# Antibody Fv variants against a PilZ domain-containing protein

The target was a PilZ domain-containing protein from Sphingomonadales.

Target sequence: MERRQNDRVTAHYDAEVRYRSGQKLKLPVLDISLGGCMVDARSWAIRPGEDLFIKLPGLASRPAKVVWIEDRKAGIAFEELLYEPTLEHLSRLAA

Starting Fv, with heavy (HC) and light (LC) chains each numbered sequentially: VH: EVTLKESGPALVKPTQTLTLTCTFSGFKLLYSLEGIGWIRQPPGKALEWLANINNNDKKFYNPSLKNRLTISKDTSKNQVVLTMTNMDPVDTATYYCARLVFSAYLVWGQGTMVTVSS VL: DIQMTQSPSSLSASVGDRVTITCLASEDIEYMLAWYQQKPGKAPKLLIYAASTLLSGVPSRFSGSGSGTDYTLTISSLQPEDFATYYCQQSSLRSSTFGGGTKVEIK

Backbone model:
């Protein structure tokens, strides 16, 4: 029995991503770290290097950049690291 | 305060196996985009990456050394262990462990000098 | 595996100079590049991750730029505490490799 379904992350919360143009998207957050997160990029045409703003639950919108795209997932780097307590809070929302 | 500390033998004979332990505190290995890496630096030479282990137990090794390296973690002890077989005098270096955050090494240990000689 | 070619291997500069250090990756690394500073006898210190994101507490005279295979660290006005060896590091999805280093020396 292949268990890749357990590796497919169902979103516990969304990030609101906003381009400088004002265009907005909600993307499921698949994983997070102090320096960035991984989101479900679906079939949305997004390119590495794009600057954007990201709003995580309970946080103010913050500047970020798309740094990689692989297998319908995107890595987004925060312009500033999160603090440890903030990361711990966000990780509990995923529970 | 985030800290990492390398421990292991300072002197190893050629052909022996080196085992290094990284003991860390001030953070937990909970987040899948984070991990621990090992990097070495021979005296007066450049940094050389050895291995990474992510918190999801994904392991990556320097291809030139992969046959000699094994990395593992014990989260109950806040430890990551690196084993390097068949040591040689050219492996004499300072060995560092470091906290991997979004693929960069945010915090480094102070390093431990390992000398390989007969 | 990915190769990182860092240049120059060393340079001499005066306080106040603009210093530029480059890294060339053997393939596109999609901004997954970090820069470190290392002083003699000390562990490396992270300055920049994701090509251009400056860590809190790092002076604003440091900046990172680049895309694709070509990346640059710039020190806009070199200070006495900036004499050190600098390393780039690629950390794509498969590997984590360092450049050969650039030693910045006082002229």
């Amino acid at each position: 029995m292949e268990r890749r379904q357990n590796d497919r992350v169902t979103a516990h919360y969304d990030a609101e991503v906003r381009y400088r143009s004002g265009q907005k998207l909600k993307l499921p957050v698949l994983d997070i770290s102090l320096g960035g997160c991984m989101v479900d990029a679906r079939s949305w045409a997004i390119r590495p290097g794009e600057d954007l703003f990201i709003k995580l639950p309970g946080l103010a919108s913050r500047p970020a950049k798309v740094v990689w795209i692989e297998d319908r997932k995107a890595g987004i780097a925060f312009e500033e690291l999160l603090y440890e307590p903030t990361l711990e809070h966000l990780s509990r929302l995923a529970a | 305060e985030v800290t990492l500390k390398e421990s292991g033998p300072a002197l190893v004979k050629p052909t022996q196996t080196l085992t290094l332990t990284c003991t860390f505190s001030g953070f937990k290995l909970l987040y899948s985009l984070e991990g621990i890496g090992w990097i070495r630096q021979p005296p007066g030479k450049a940094l050389e990456w050895l291995a990474n282990i992510n918190n999801n137990d994904k392991k990556f090794y320097n291809p030139s050394l992969k046959n000699r390296l094994t990395i593992s973690k014990d989260t109950s002890k806040n430890q990551v262990v690196l084993t390097m077989t068949n040591m040689d005098p050219v492996d004499t270096a300072t060995y560092y462990c470091a906290r991997l955050v979004f693929s960069a090494y945010l915090v480094w240990g102070q390093g431990t000098m390992v000398t390989v000689s007969s | 595996d990915i190769q990182m070619t860092q240049s120059p291997s060393s340079l001499s500069a005066s306080v106040g100079d603009r210093v530029t250090i480059t890294c060339l990756a053997s393939e596109d690394i999609e901004y997954m590049l970090a820069w470190y500073q290392q002083k003699p006898g000390k562990a490396p210190k992270l300055l920049i991750y994701a090509a251009s994101t400056l860590l809190s507490g790092v002076p604003s005279r440091f900046s990172g730029s680049g895309s694709g295979t070509d990346y640059t660290l710039t020190i806009s006005s070199l200070q006495p505490e900036d004499f050190a060896t600098y390393y780039c590091q690629q950390s794509s999805l498969r590997s984590s490799t360092f450049g050969g280093g650039t030693k910045v020396e006082i002229k």

All structures and outcomes were computed, and none was measured experimentally.

## The heavy-chain loops and CDR-L2

The first mutant put leucine in place of HC Phe102, whose ring lay against target Gly35, Gly36, Val67, Gly75, Ile76 and Ala77. It was predicted to come out behind the template, meaning the best design so far, here the starting Fv. No reliable binding pose emerged. Glycine and alanine leave room for a broad, flat ring, and the smaller, branched leucine probably covered that surface less well.

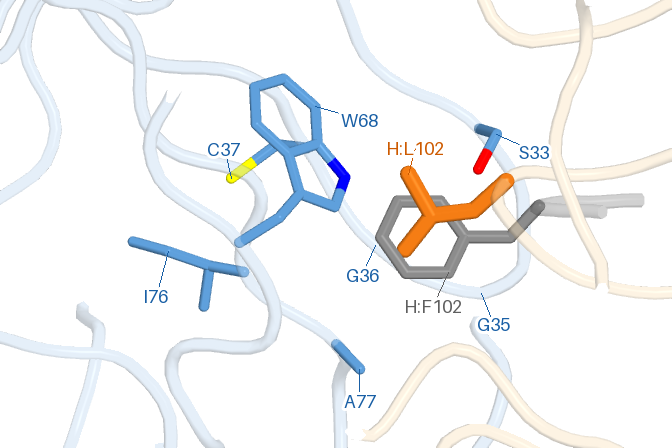
Leucine (orange) in place of HC Phe102 (gray), with target residues in blue, including Gly35, Gly36, Ile76 and Ala77. Here and below, any dashes link polar atoms that lie close in one sampled model; only those that persist from model to model count as bonds in the text.

Next came isoleucine in place of HC Tyr31, which rested on Leu87 and Ser91 in a target helix. Incorporating it was expected to leave affinity about the same, and the template was kept. Isoleucine lost the helix contacts and only grazed target Asp31, suggesting that tyrosine had drawn little net benefit from them.

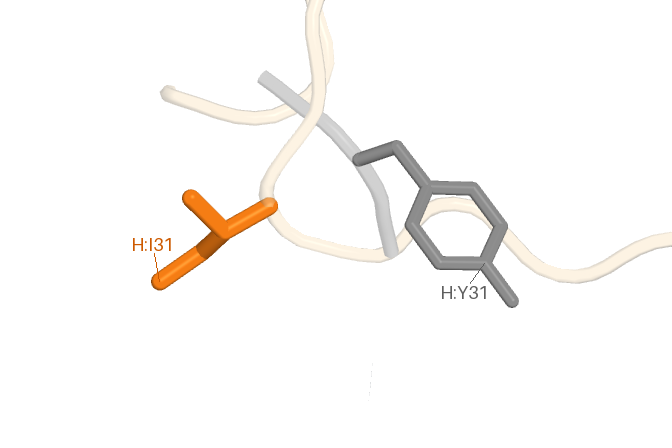
Isoleucine in place of HC Tyr31, with the old binder superimposed on the new pose.

Isoleucine was also tried in place of HC Arg99, the salt-bridge partner of target Glu84. After this substitution, the binder showed a large loss in predicted affinity relative to the template. The mutant could not be placed on the target with confidence. A short hydrocarbon has neither arginine's reach nor its charge, so the missing ion pair was a likely cause.

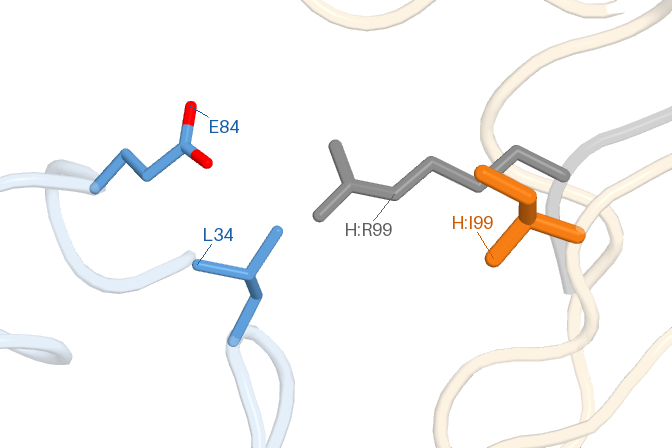
Isoleucine in place of HC Arg99, beside target Leu34 and Glu84.

A double mutant carried aspartate in place of HC Leu33 and threonine in place of LC Leu54. HC Leu33 had nestled against target Asp31, Ile32 and Cys37, with a backbone hydrogen bond to Asp31, while LC Leu54 only brushed target Glu79. The pair was predicted to fall far behind the template, and its pose was uncertain. Aspartate plausibly removed nonpolar packing and repelled target Asp31, although neither substitution was examined alone.

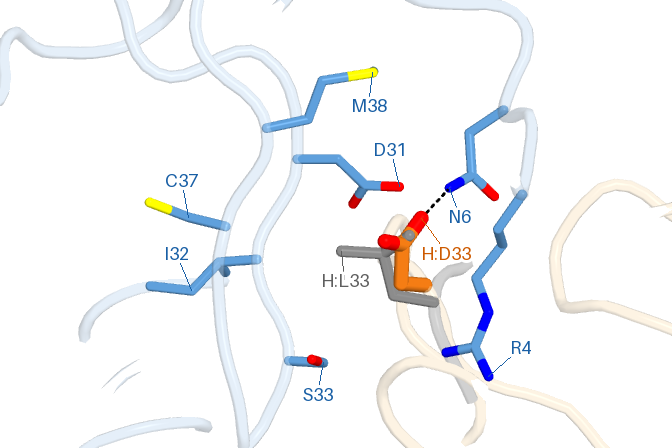
Aspartate in place of HC Leu33, among target residues including Asp31, Ile32 and Cys37.

Lysine then went in place of LC Leu54, again changing the residue that skimmed target Glu79. Incorporating it made no clear difference to computed affinity. Lysine made the same marginal contact and formed no salt bridge, so the position was probably too peripheral for a complementary charge to matter.

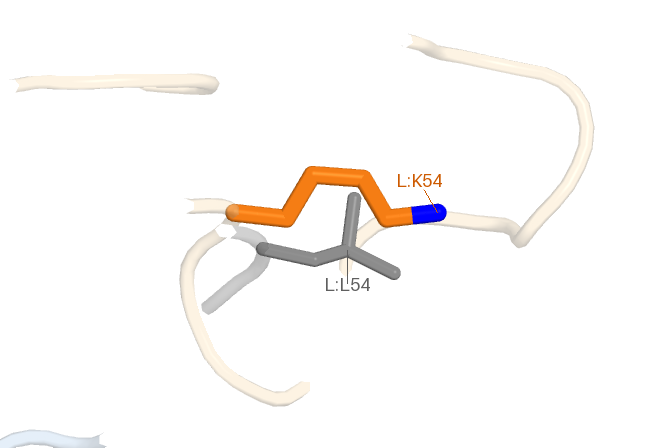
Lysine in place of LC Leu54.

Another mutant had histidine in place of HC Ser32, which hydrogen-bonded to target Asp31. Afterward, the binder's predicted affinity was on a par with the template's. Histidine leaned on Asp31 and bonded to it through both backbone and side chain, while HC Leu30 and HC Tyr31 picked up target Val9. These added contacts did not explain the neutral result, and the substitution was not carried forward.

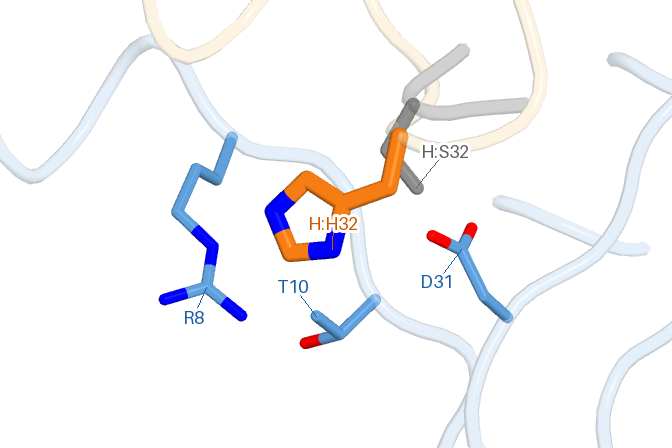
Histidine in place of HC Ser32, with target Arg8, Thr10 and Asp31.

## The CDR3 loops

Methionine was put in place of LC Leu93, which had no persistent contact with the target. This mutant was expected to come out level with the template. Methionine found no lasting partner either, consistent with an exchange of similar nonpolar residues outside the core of the interface.

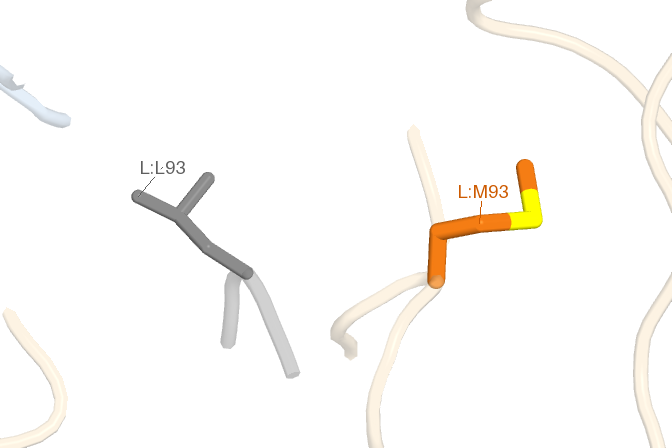
Methionine in place of LC Leu93, with the old binder superimposed on the new pose.

Phenylalanine in place of HC Arg99 again changed the residue paired with target Glu84. Incorporating it was predicted to reduce affinity sharply, and no dependable pose was obtained. A large aromatic ring served no better than isoleucine had, which pointed to a need for charge that hydrophobic bulk could not meet.

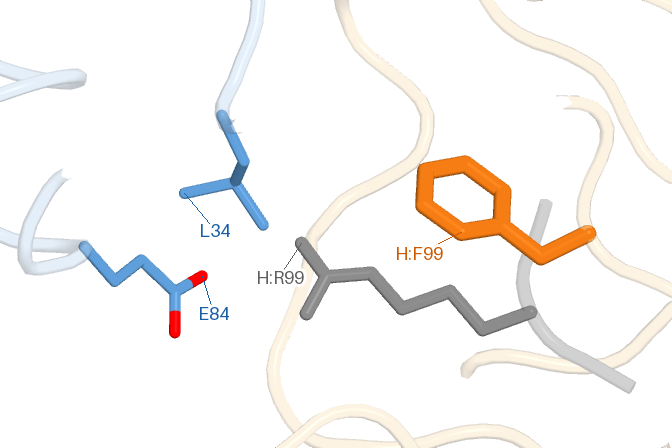
Phenylalanine in place of HC Arg99, near target Leu34 and Glu84.

The next mutant had histidine in place of both HC Phe102, which covered the target patch around Gly35 and Ile76, and LC Thr53, which touched target Glu79. After these substitutions, modelled affinity dropped far below the template's. The binding geometry was unresolved, and the two effects could not be separated. Together with the leucine result, this suggested that the patch preferred a large nonpolar ring to a smaller, polar imidazole.

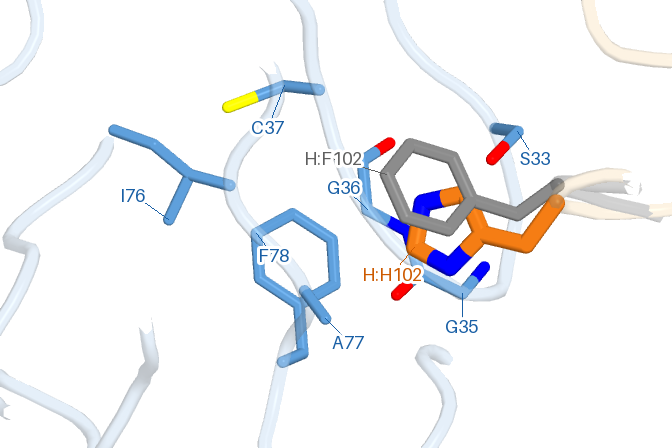
Histidine in place of HC Phe102, overlaid on the earlier design's pose, with target residues including Gly35, Gly36, Ile76 and Ala77.

## The CDR1 loops and CDR-L2

Still on the starting Fv, phenylalanine went in place of HC Tyr31, removing the hydroxyl from the ring that met target Leu87 and Ser91. The mutant was predicted to come out far ahead and became the template. Phenylalanine kept both contacts and added target His12, Ile32 and Leu90. Neighboring HC Leu30 settled against target Leu87, Glu88 and Ser91, although HC Glu34 lost its hydrogen bond to the backbone of target Leu34.

Burying a hydroxyl without a partner is costly, so its removal probably let the ring sit deeper among nonpolar residues. Isoleucine also lacked a hydroxyl, but apparently had neither the reach nor the shape to fill this site.

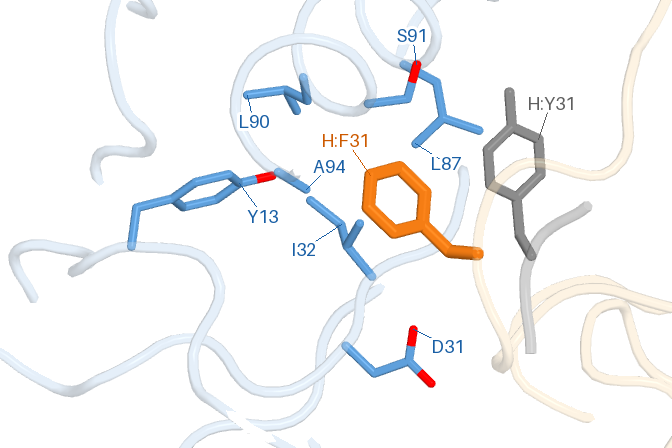
Phenylalanine in place of HC Tyr31, with target residues including Ile32, Leu87, Leu90 and Ser91.

Arginine was then put in place of LC Met32, which lay against Val67 and Trp68 on a target strand. Incorporating it was expected to boost affinity, and it joined HC Phe31 in the template. Arginine gave up Val67, stayed against Trp68 and formed a salt bridge with target Glu70, while LC Glu30 gained contact with target Pro48. A long, positively charged side chain seemed to suit this spot, lying along the indole while bringing its charge toward an acid.

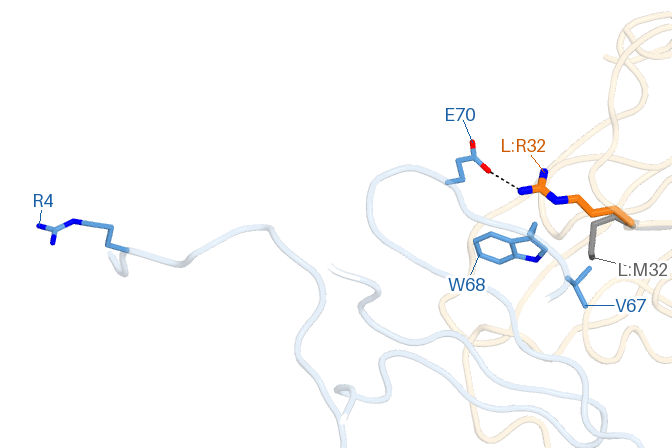
Arginine in place of LC Met32, with target Arg4, Val67, Trp68 and Glu70.

Two substitutions followed together: glycine in place of HC Ser32, which now bonded to target Asp31 through its backbone, and isoleucine in place of LC Thr53, which rested on target Glu79. After both, the binder showed a gain in predicted affinity, and the pair was carried into the template.

Glycine preserved the backbone bond, which required no side chain. Isoleucine kept Glu79 and also reached target Ala77, while LC Tyr49 lost contact with target Gly35. Added nonpolar packing, greater backbone freedom at the glycine, or both could have been responsible, since no mutant separated them.

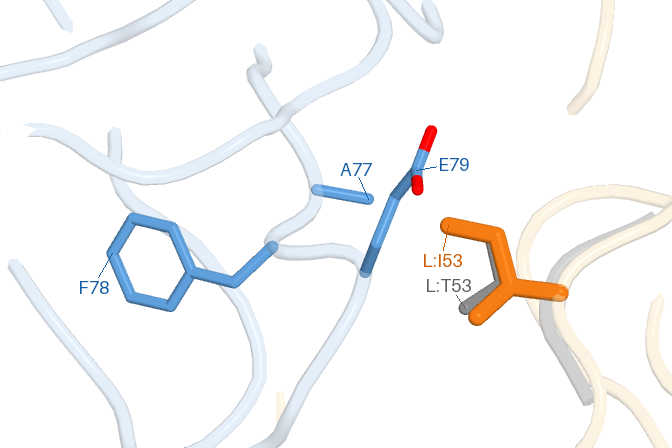
Isoleucine in place of LC Thr53, beside target Ala77, Phe78 and Glu79.

Lysine was tried in place of LC Arg32, which lay on target Trp68 and paired with target Glu70. It was predicted to come out level with the template, so arginine stayed. Lysine held Trp68 without forming the salt bridge, and HC Leu33 gained contact with target Ser33. That particular bridge therefore looked dispensable, and a long side chain with a positive charge in the vicinity may have been enough.

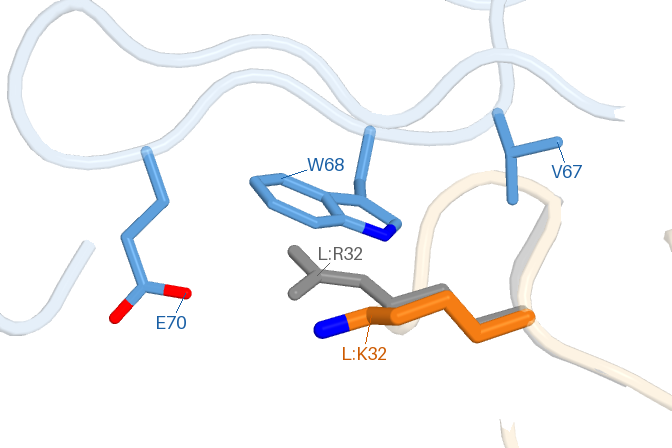
Lysine in place of LC Arg32, with target Val67, Trp68 and Glu70.

## The heavy-chain loops and CDR-L3

Isoleucine went in place of HC Gly26, which made only glancing contact with target Glu84. Incorporating it was not expected to alter affinity appreciably. The new side chain had no consistent target partner, so its extra bulk probably lay outside the interface.

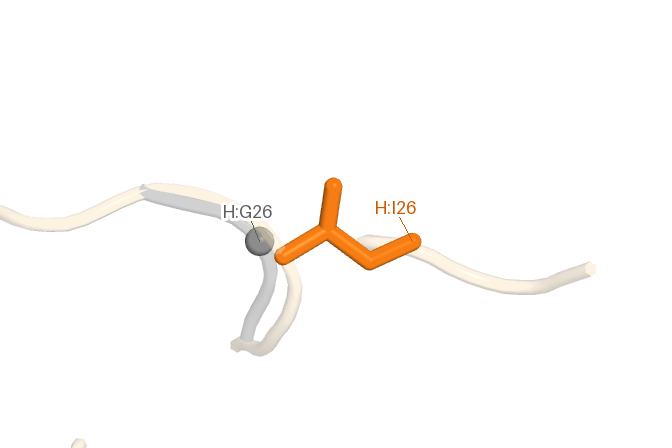
Isoleucine in place of HC Gly26.

Another double mutant combined histidine in place of HC Leu33 with glutamine in place of HC Val101. The leucine had contacted target Asp31, Ile32 and Cys37, and the valine had touched target Leu34. After these substitutions, the binder showed a large loss in computed affinity relative to the template.

Histidine kept the backbone bond and packing at Asp31 and added a side-chain hydrogen bond, but lost Ile32 and Cys37. Glutamine still touched Leu34 and bonded to its backbone. Elsewhere, LC Tyr49 regained target Gly35, but HC Glu34 left target Ser33, LC Tyr31 lost a backbone-to-backbone bond with target Val67, and HC Lys28 came near the like charge of target Arg92. The new hydrogen bonds apparently did not repay the lost packing and wider disturbance, though each substitution's share remained unknown.

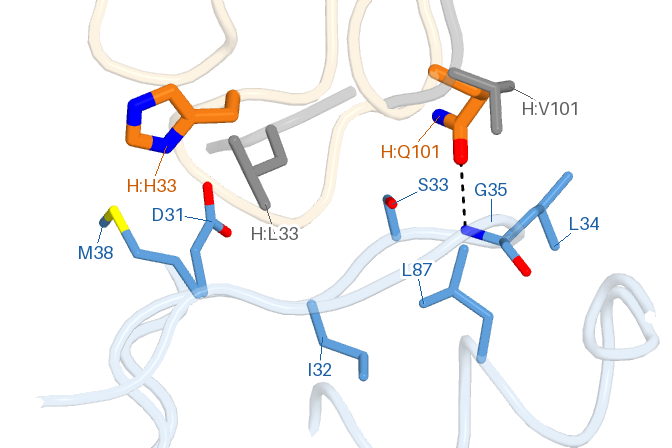
Histidine in place of HC Leu33 and glutamine in place of HC Val101, with target residues including Asp31, Ile32, Ser33 and Leu34.

Tryptophan was put in place of LC Leu93, which in this template touched target Trp68. The mutant was predicted to come out about even and was not retained. Tryptophan lost that contact and only grazed target Glu70, suggesting that packing from this position contributed little.

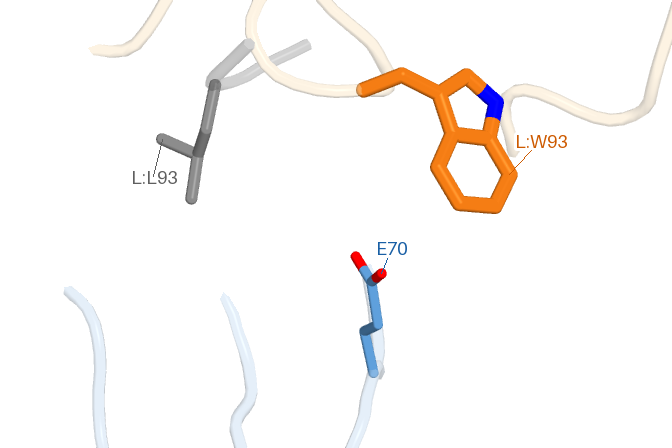
Tryptophan in place of LC Leu93, near target Glu70, with the old binder superimposed on the new pose.

## The whole interface

The best design carried phenylalanine in place of HC Tyr31, glycine in place of HC Ser32, arginine in place of LC Met32 and isoleucine in place of LC Thr53. It ranked far above the starting Fv, and its interface was predicted with confidence.

Final sequence: VH: EVTLKESGPALVKPTQTLTLTCTFSGFKLLFGLEGIGWIRQPPGKALEWLANINNNDKKFYNPSLKNRLTISKDTSKNQVVLTMTNMDPVDTATYYCARLVFSAYLVWGQGTMVTVSS VL: DIQMTQSPSSLSASVGDRVTITCLASEDIEYRLAWYQQKPGKAPKLLIYAASILLSGVPSRFSGSGSGTDYTLTISSLQPEDFATYYCQQSSLRSSTFGGGTKVEIK

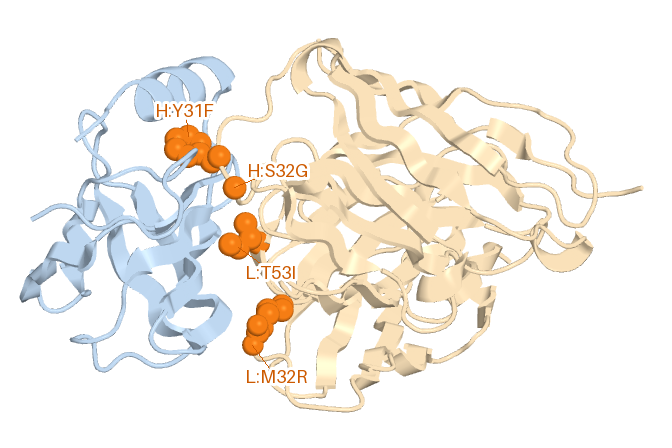
The final complex, with the target in pale blue, the binder in pale orange and the side chains that differ from the start as orange spheres.

The predictions favored two nonpolar aromatic anchors: HC Phe31 between target Ile32 and the helix bearing Leu87, and HC Phe102 on the glycine-rich patch. They also favored HC Arg99 opposite target Glu84, and a long cationic residue, arginine or lysine, at LC position 32 beside target Trp68 and Glu70. With support only from paired substitutions, they favored aliphatic side chains at HC Leu33, HC Val101 and LC Ile53, along with glycine at HC position 32, whose backbone sufficed to bond with target Asp31.

The predictions argued against a hydroxyl on the ring at HC position 31, loss of the phenyl ring at HC position 102, hydrophobic replacements for HC Arg99 and, less certainly, polar or acidic residues at HC position 33. The substitutions tried at HC position 26 and LC positions 54 and 93 made little difference. Overall, the modelled target preferred well-fitted nonpolar packing flanked by complementary charges, and extra hydrogen bonds were no assurance of a better design.